# Case Study: A Nanobody Against a MafI Family Immunity Protein

The target is a MafI family immunity protein, or possibly one domain of it. The binder is a nanobody, which meets its target through three loops. Residues are numbered sequentially along each chain as shown.

Target sequence: MTRQDILTKIINNEKFSDSEYMVLADGFEDAFIGVTIKKPKRVIYDYWKCLDCIIKKEKIDFDDAIDFLEEFVEEDFGENTPIYIKKI

Starting nanobody: QVQLVESGGGLVQAGGSLRLSCAASGSSLRLYTVGWYRQAPGKQRELVAVIGPFGRTDYADSVEGRSTISSDNAKNTVYLQLSSLKPEDTAVYYCNAELYFSRLSGGEYDYWGQGTQVTVSS

Modelled complex:
Amino acid sequence: MTRQDILTKIINNEKFSDSEYMVLADGFEDAFIGVTIKKPKRVIYDYWKCLDCIIKKEKIDFDDAIDFLEEFVEEDFGENTPIYIKKI
Amino acid sequence: QVQLVESGGGLVQAGGSLRLSCAASGSSLRLYTVGWYRQAPGKQRELVAVIGPFGRTDYADSVEGRSTISSDNAKNTVYLQLSSLKPEDTAVYYCNAELYFSRLSGGEYDYWGQGTQVTVSS
Repeated sequence: MTRQDILTKIINNEKFSDSEYMVLADGFEDAFIGVTIKKPKRVIYDYWKCLDCIIKKEKIDFDDAIDFLEEFVEEDFGENTPIYIKKI
Repeated sequence: QVQLVESGGGLVQAGGSLRLSCAASGSSLRLYTVGWYRQAPGKQRELVAVIGPFGRTDYADSVEGRSTISSDNAKNTVYLQLSSLKPEDTAVYYCNAELYFSRLSGGEYDYWGQGTQVTVSS
């Protein structure tokens, strides 16, 4: 899945005024799930698939990838910051 | 948001050394690819060196073998050590931080410092 594929999905399913401020995390395209129903609209990513994206690109071990991702998901990019979901 | 402050520039004789510092606030540089760029008068800004969150480094050909980029996550600071300085190294040196792996849309997540002047006399 590409960044452009995700943008196309958002444009086809969301009002432009709701989607223009959404934050996408480049490199996590294969982890994309969808967007929230409630405003402000936020992109939703699968946490475990984000971890897989990092491991595949960087060829690092699981513990190093977890350490990075746990800190990364705590970054605040404003009210439209992506949401990361652990499927349990 | 990330704010970057460069320091360590100055006047130095050819053959000398300097260590440039890029101190960050607002977020941890641990999550960023941090680069040093330079711009001489009348020239385009060019990459000097870059370091990623996992310690991988890359250098421009013009400084390879006489520069070292390193990080100190505890001080939230990235360093550029320049040695065997030449007059052509004279430039304003800029620190850049770009969120590693994931570039976010909808905003400016590519941060620049104000620059520090390095002047190498012959």

The target site combines helices, a strand and the loops between them. Phe68 and Phe72 give it an aromatic, nonpolar centre, extended by Phe77 in a nearby loop and by Val23, Leu24 and Ala25 on the strand. Acidic residues surround this centre: Asp26, Glu58, Glu71 and Glu75. A binder must therefore satisfy both greasy surface and negative charge.

All structures and effects described here are computed by a prediction model; no experiment has confirmed them. For the starting nanobody, the model finds no dependable placement on the target.

## 1. Leucine in place of Phe54

The first mutation changes Phe54, in the nanobody's second loop, to leucine. The mutant is predicted to bind more weakly, so the starting design remains the best design so far. Neither version has a reliable modelled placement, so contacts cannot explain the result. Leucine is nonpolar but smaller than phenylalanine and has no aromatic ring, which may be the cost.

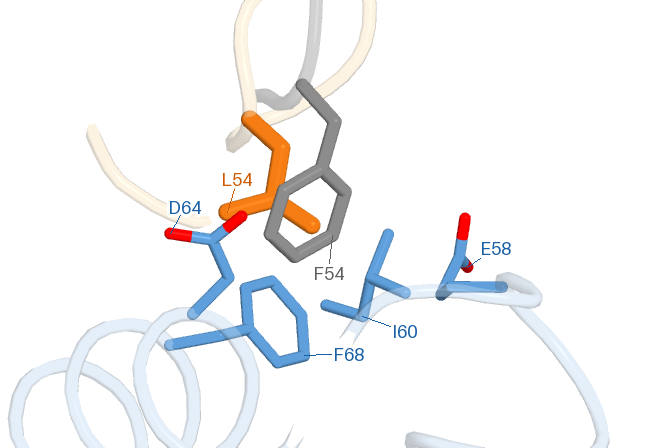
Leucine in place of Phe54, with the old side chain in gray, the new one in orange and target residues Glu58, Ile60, Asp64 and Phe68 in blue. These views use one predicted model apiece and draw its polar contacts as dashes; a bond that most other predictions lack is treated as absent in the text.

## 2. Tryptophan in place of Leu99

This round turns to the third loop, where tryptophan replaces Leu99. The predicted binding is about the same, and the starting design is kept. Tryptophan is much larger and aromatic, yet the extra surface brings no predicted benefit. Without a dependable placement before or after, the contacts offer no reason.

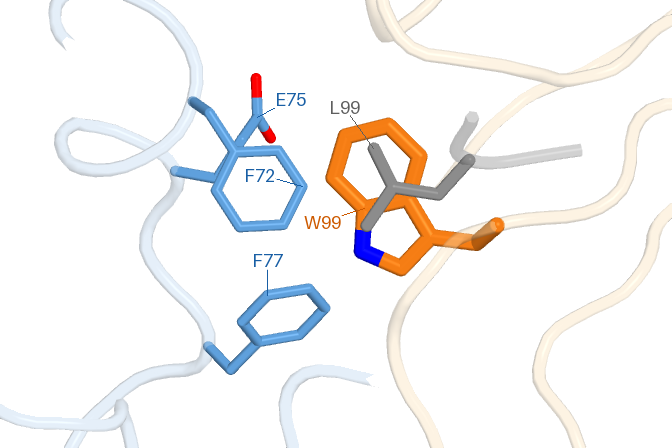
Tryptophan in place of Leu99, shown with target residues Phe72, Glu75 and Phe77.

## 3. Isoleucine in place of Leu104

Further along the third loop, isoleucine replaces Leu104. The mutant is predicted to bind about as tightly as before, so nothing is carried forward. Isoleucine is modelled against the target's Val23, Ala25 and Phe77, though there is no trustworthy earlier contact to compare. The two side chains are similar in size and both nonpolar, which probably explains the small effect.

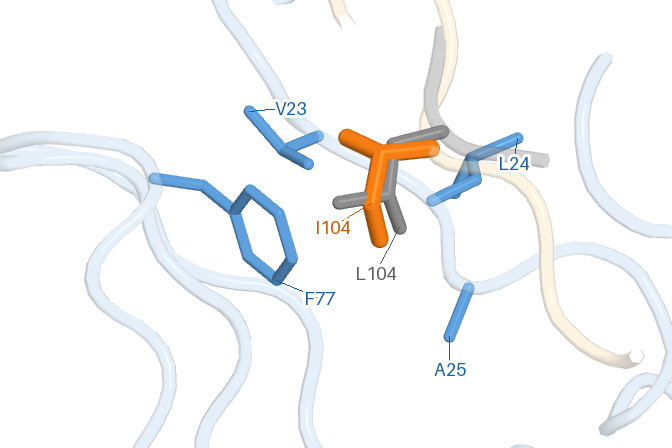
Isoleucine in place of Leu104, shown with target residues Val23, Leu24, Ala25 and Phe77.

## 4. Tyrosine in place of Phe54

Position 54 is tested again, now with tyrosine in place of Phe54. The change is predicted to weaken binding, and the starting design stands. Tyrosine keeps the aromatic ring but adds a polar hydroxyl group, which may be unwelcome in nonpolar surroundings. That is only an inference, since neither version has a dependable placement.

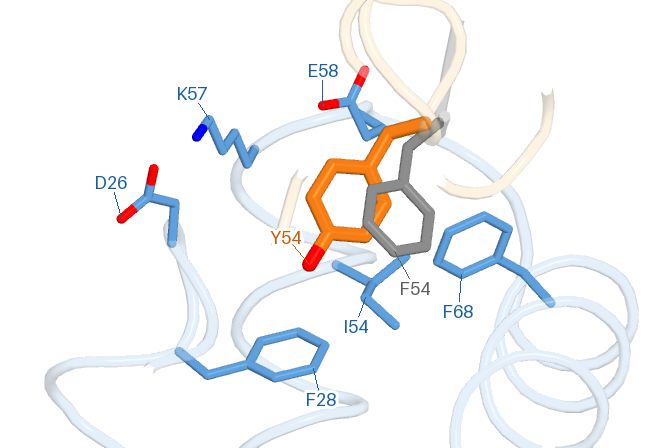
Tyrosine in place of Phe54, with the old binder laid onto the new pose and target residues Asp26, Phe28, Ile54, Lys57, Glu58 and Phe68 drawn.

## 5. Phenylalanine in place of Tyr109

Near the end of the third loop, phenylalanine replaces Tyr109, removing a hydroxyl group and keeping the ring. Predicted binding is essentially unchanged, and the mutation is not kept. The hydroxyl seems to matter little here, although no reliable contacts are available to show why.

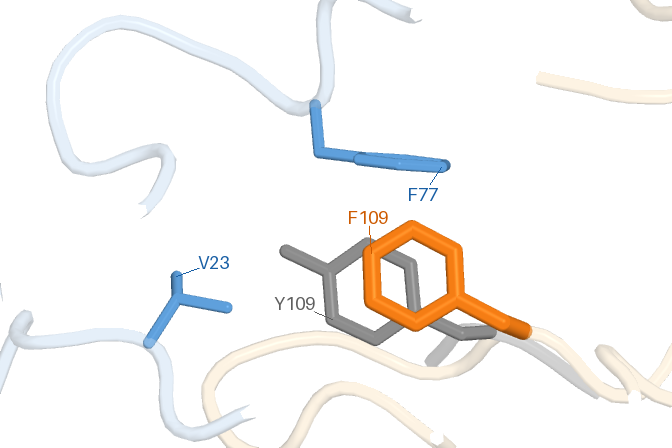
Phenylalanine in place of Tyr109, shown with target residues Val23 and Phe77.

## 6. Tryptophan in place of Leu31

In the first loop, tryptophan replaces Leu31. This mutant is predicted to bind more tightly and becomes the best design so far. The model now places Trp31 against the target's Phe68, Glu71, Phe72, Glu75 and Phe77, whereas Leu31 had no dependable contacts. A large nonpolar side chain plausibly suits this cluster of phenylalanines.

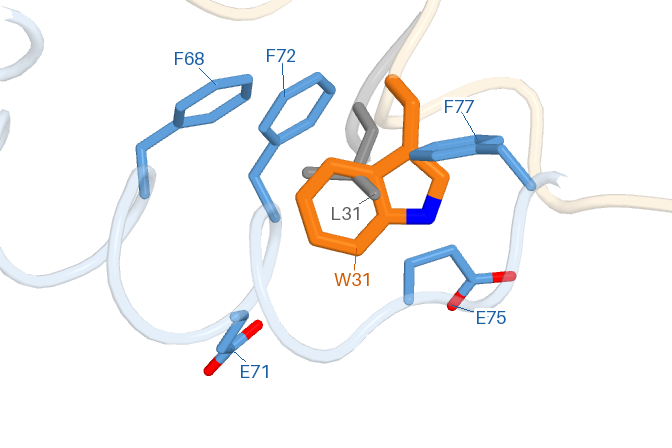
Tryptophan in place of Leu31, shown with target residues Phe68, Glu71, Phe72, Glu75 and Phe77.

## 7. Leucine in place of Phe101 and isoleucine in place of Ser102

Two neighbours in the third loop change together: leucine in place of Phe101 and isoleucine in place of Ser102. The pair is predicted to bind far more weakly and is dropped. In the best design so far, Phe101 contacts the target's Gly27, Phe28, Ile54 and Lys57 and shares a backbone-to-backbone hydrogen bond with Asp26; Ser102 only grazes Asp26. The double mutant has no dependable placement. Loss of the aromatic ring at 101 may contribute, but the two effects cannot be separated.

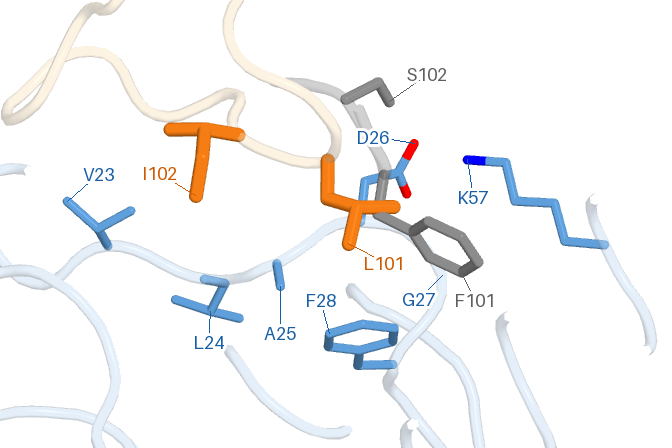
Leucine in place of Phe101 and isoleucine in place of Ser102, shown with target residues Val23, Leu24, Ala25, Asp26, Gly27, Phe28 and Lys57.

## 8. Aspartate in place of Ser27 and of Phe101

Aspartate replaces both Ser27 in the first loop and Phe101 in the third. The double mutant is predicted to bind more weakly, so the design with Trp31 stays. Ser27 sits at the edge of the target's Glu75, and Phe101 has the contacts described in round 7. Both new side chains bring negative charge close to target acids, a likely source of repulsion. With no reliable placement for the mutant, neither change can be blamed alone.

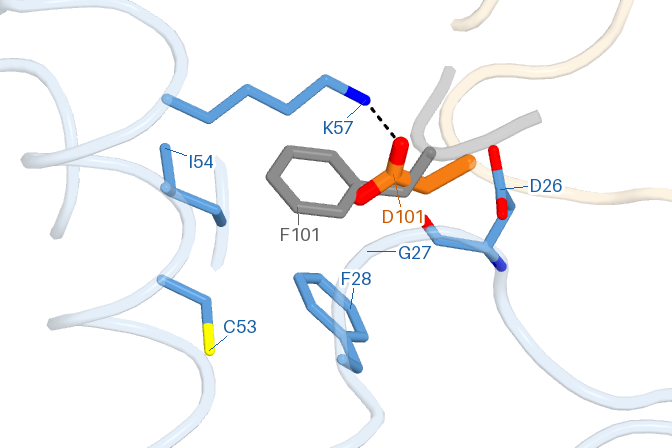
Aspartate in place of Phe101, shown with target residues Asp26, Gly27, Phe28, Cys53, Ile54 and Lys57.

## 9. Phenylalanine in place of Leu99 and isoleucine in place of Gly107

Both mutations lie in the third loop: phenylalanine replaces Leu99 and isoleucine replaces Gly107. Together they are predicted to bind far more weakly, and they are not kept. Leu99 had rested against the target's Phe72 and Phe77, while Gly107 came only marginally near Val23. The dependable placement disappears. Both new side chains are bulkier, so crowding is possible, but the pair leaves open which one does the harm.

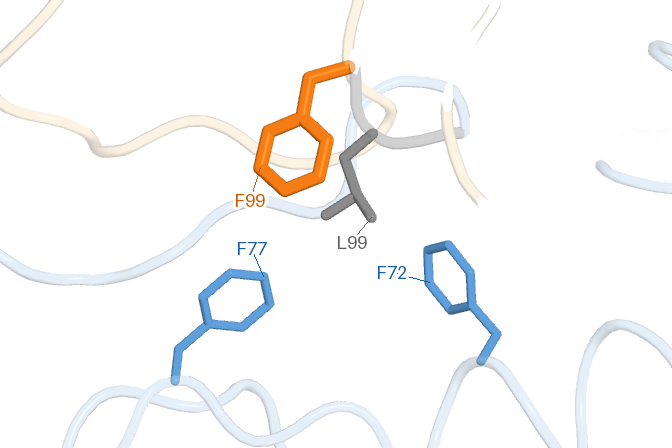
Phenylalanine in place of Leu99, shown with target residues Phe72 and Phe77.

## 10. Tyrosine in place of Phe54 and aspartate in place of Ser102

Tyrosine replaces Phe54 in the second loop, and aspartate replaces Ser102 in the third. The combination is predicted to bind far more weakly and is set aside. Phe54 had contacted the target's Ile54, Glu58, Ile60 and Phe68, and Ser102 had lightly touched Asp26; the mutant has no reliable placement. An added acid near Asp26 could be repelled, though tyrosine's share of the loss is not isolated here.

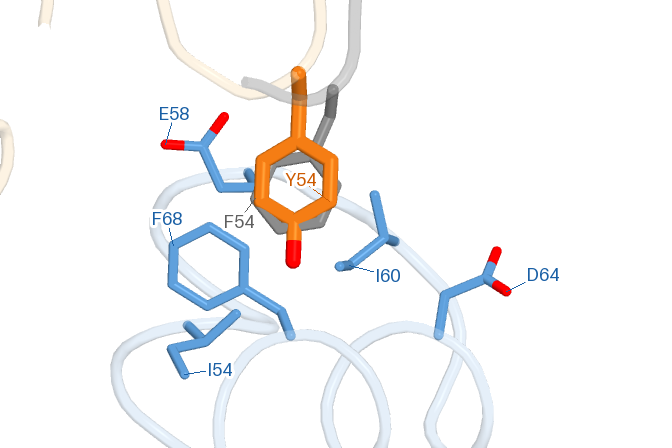
Tyrosine in place of Phe54, shown with target residues Ile54, Glu58, Ile60, Asp64 and Phe68.

## 11. Proline in place of Tyr100 and of Arg103

Proline replaces both Tyr100 and Arg103 in the third loop. The double mutant is predicted to bind more tightly and becomes the best design so far. Tyr100 had a hydrogen bond to the target's Glu58 and contacts with Glu58 and Phe68; Pro100 instead lies against Phe72 and shares a backbone-to-backbone hydrogen bond with Asp26. At 103, a backbone hydrogen bond to Arg3 gives way to faint contact with Arg3, Met22 and Val23. Elsewhere, Phe101 gains contact with Thr81, and Leu104 with Ile10 and Met22, while Tyr109 loses Phe77. Proline's rigidity may favour this loop shape, but the credit is shared.

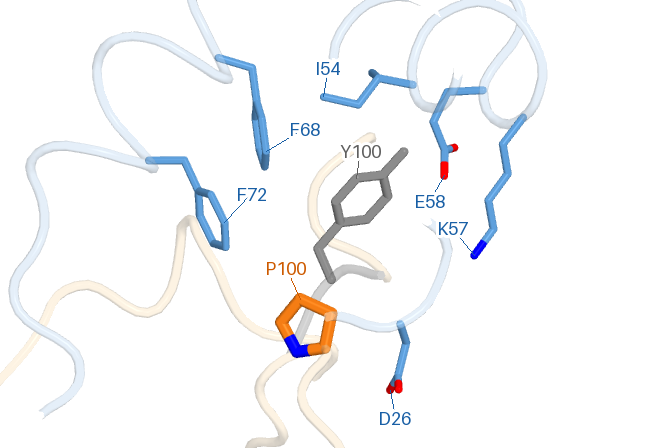
Proline in place of Tyr100, shown with target residues Asp26, Ile54, Lys57, Glu58, Phe68 and Phe72.

## 12. Leucine in place of Trp31 and isoleucine in place of Ser102

Leucine replaces Trp31 in the first loop, and isoleucine replaces Ser102 in the third. The pair is predicted to bind far more tightly and is carried forward. Leu31 keeps contact with the target's Phe68, Glu71, Phe72 and Glu75 but gives up Phe77. Ile102 retains the backbone-to-backbone hydrogen bond with Leu24 and trades serine's hydrogen bond to Asp26 for contact with Arg3 and Asp26. Ser27 also gains a hydrogen bond to Glu75. Isoleucine's larger nonpolar surface may help, but the improvement belongs to the pair.

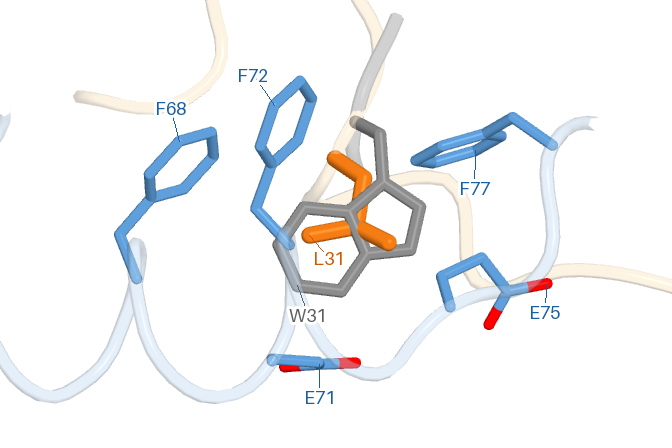
Leucine in place of Trp31, shown with target residues Phe68, Glu71, Phe72, Glu75 and Phe77.

## 13. Threonine in place of Ile102 and asparagine in place of Tyr109

In the third loop, threonine replaces Ile102 and asparagine replaces Tyr109. Predicted binding is weaker, so the best design so far is unchanged. Thr102 keeps contact with the target's Arg3 and the backbone hydrogen bond with Leu24, and adds a hydrogen bond to Asp26. Asn109 loses tyrosine's contacts with Val23 and Thr81. New contacts from Pro103 and Leu104 to Val23, and a hydrogen bond from Ser28 to Glu71, do not compensate. Reduced nonpolar surface is a plausible cause, shared between the two positions.

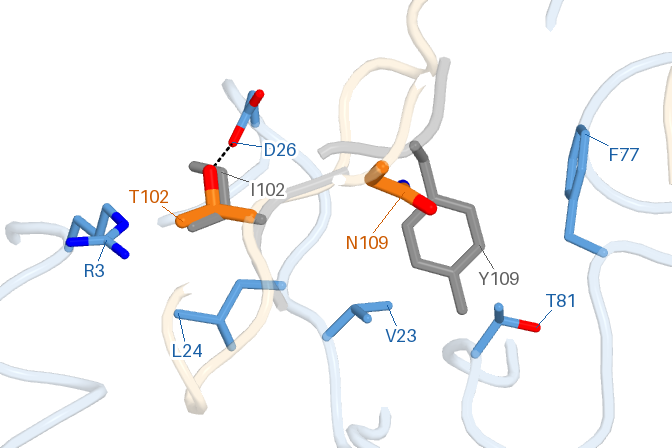
Threonine in place of Ile102 and asparagine in place of Tyr109, shown with target residues Arg3, Val23, Leu24, Asp26, Phe77 and Thr81.

## 14. Isoleucine in place of Phe101

Isoleucine replaces Phe101 in the third loop, with no other change. It is predicted to bind far more weakly and is rejected. Phe101 now reaches the target's Val23, Ala25, Phe72, Phe77, Thr81 and Pro82; isoleucine keeps only Val23, Phe72 and Phe77. Tyr109 gains Phe77, but Leu104 loses Ser19, and the side chains of Arg56 and Ser105 lose hydrogen bonds to the backbones of Lys57 and Glu20. The smaller, non-aromatic side chain probably fills this site less well.

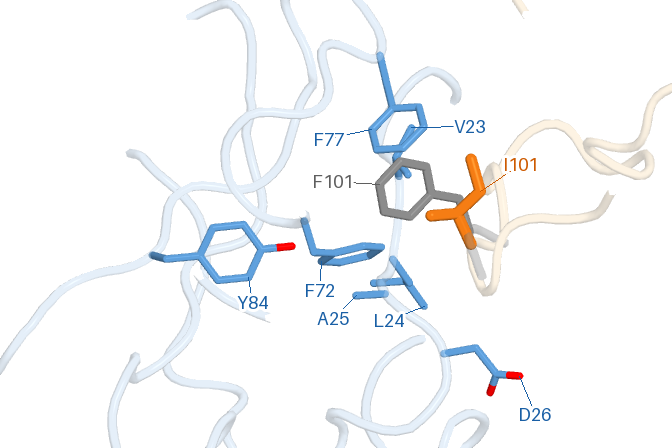
Isoleucine in place of Phe101, shown with target residues Val23, Leu24, Ala25, Asp26, Phe72, Phe77 and Tyr84.

## 15. Leucine in place of Pro100 and alanine in place of Ser105

Two more third-loop residues change: leucine replaces Pro100 and alanine replaces Ser105. The mutant is predicted to bind far more weakly, and the best design so far stays. Pro100 had contacted the target's Phe72 and hydrogen-bonded, backbone to backbone, with Asp26. Ser105 had bonded to Glu20's backbone through both its own backbone and its side chain. No dependable placement survives. Alanine cannot replace the side-chain hydrogen bond, which may matter, but the two losses are not separated.

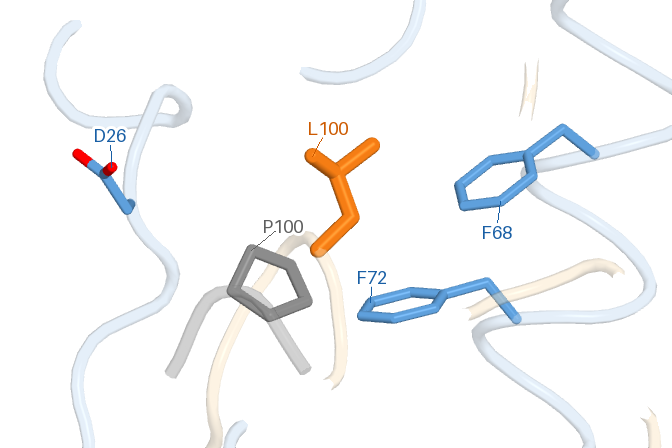
Leucine in place of Pro100, with the variant laid onto the earlier design's pose and target residues Asp26, Phe68 and Phe72 drawn.

## 16. Proline in place of Phe54

Proline replaces Phe54 in the second loop. Binding is predicted to be far weaker, and Phe54 is retained. Phenylalanine touches the target's Ile54, Glu58, Ile60 and Phe68; proline keeps only Glu58 and Ile60. Arg56 also loses contact with Glu58. Ser28 gains a hydrogen bond to Glu71, and Pro103 and Leu104 gain Val23, without making up the difference. Proline's smaller, non-aromatic side chain likely leaves the nonpolar surface less well covered.

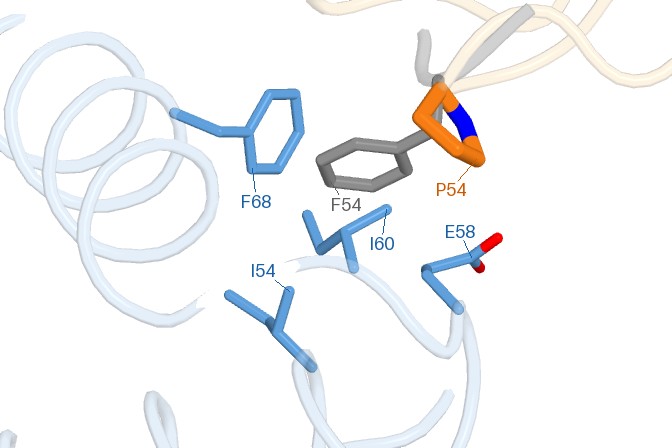
Proline in place of Phe54, shown with target residues Ile54, Glu58, Ile60 and Phe68.

## 17. Arginine in place of Gly26

Arginine replaces Gly26, at the start of the first loop. The mutant is predicted to bind more tightly and becomes the best design so far. Direct contacts explain little: residue 26 makes only marginal contact with the target's Glu75 both before and after. Ser28 gains a hydrogen bond to Glu71, while the side chain of Ser105 loses its bond to Glu20's backbone. Positive charge near an acidic surface may help even without close contact.

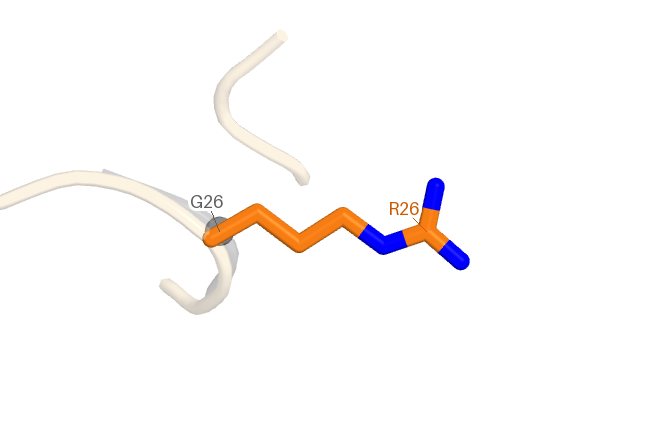
Arginine in place of Gly26, with no target residue close enough to be drawn.

## The final design

The last design is the best overall, predicted to bind far more tightly than the starting nanobody, and its modelled interface is now confident. It carries Arg26, Pro100, Ile102 and Pro103, with leucine once again at 31.

Final nanobody: QVQLVESGGGLVQAGGSLRLSCAASRSSLRLYTVGWYRQAPGKQRELVAVIGPFGRTDYADSVEGRSTISSDNAKNTVYLQLSSLKPEDTAVYYCNAELPFIPLSGGEYDYWGQGTQVTVSS

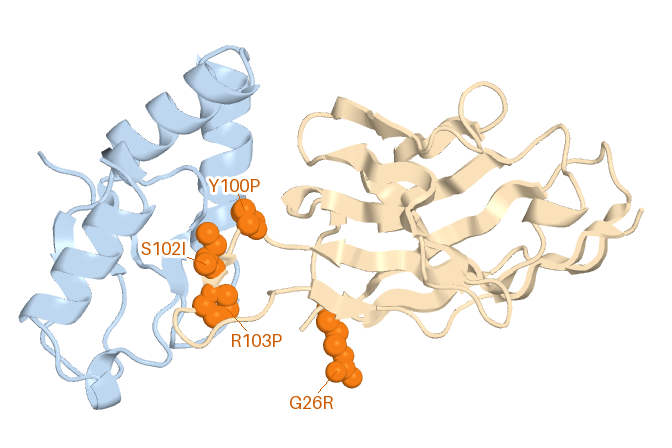
The whole final complex, with the target in pale blue, the binder in pale orange and the side chains that differ from the start as orange spheres.

## What this target wants from a binder

The predictions favor aromatic side chains at two positions above all. Phe54 covers the target's Ile54, Glu58, Ile60 and Phe68, and leucine, tyrosine and proline each do worse alone. Phe101 fills the site between the strand and Phe72, Phe77 and Pro82; isoleucine alone costs a great deal, and leucine or aspartate fares badly in combination.

Position 31 calls for a large nonpolar side chain facing Phe68 and Phe72. Both leucine and tryptophan appear in improved designs, so the choice between them is unsettled. Leu104 sits among Leu7, Ile10, Met22 and Leu24, where isoleucine seemed equivalent in an early test. Leu99 meets Phe77, and the evidence for bulkier replacements is mixed. At 102, isoleucine looks favorable, though it was tested only alongside other changes. Tyr109 tolerates phenylalanine; asparagine came with a loss that it shares with threonine at 102.

The third loop also aligns its backbone with the target's strand and neighbouring residues, through hydrogen bonds from 100, 102, 104 and 105 to Asp26, Leu24, Met22 and Glu20. Prolines at 100 and 103 accompany an improvement, but only as a pair.

Around the acids, positive charge and hydrogen-bonding groups are expected to suit: Arg30 forms a salt bridge with Glu71, Ser27 and Ser28 bond to Glu75 and Glu71, and Arg26 helps in the predictions without a clear contact. What to avoid is shrinking or adding polarity to Phe54, trimming Phe101, and, more tentatively, placing acids near Asp26 or Glu75.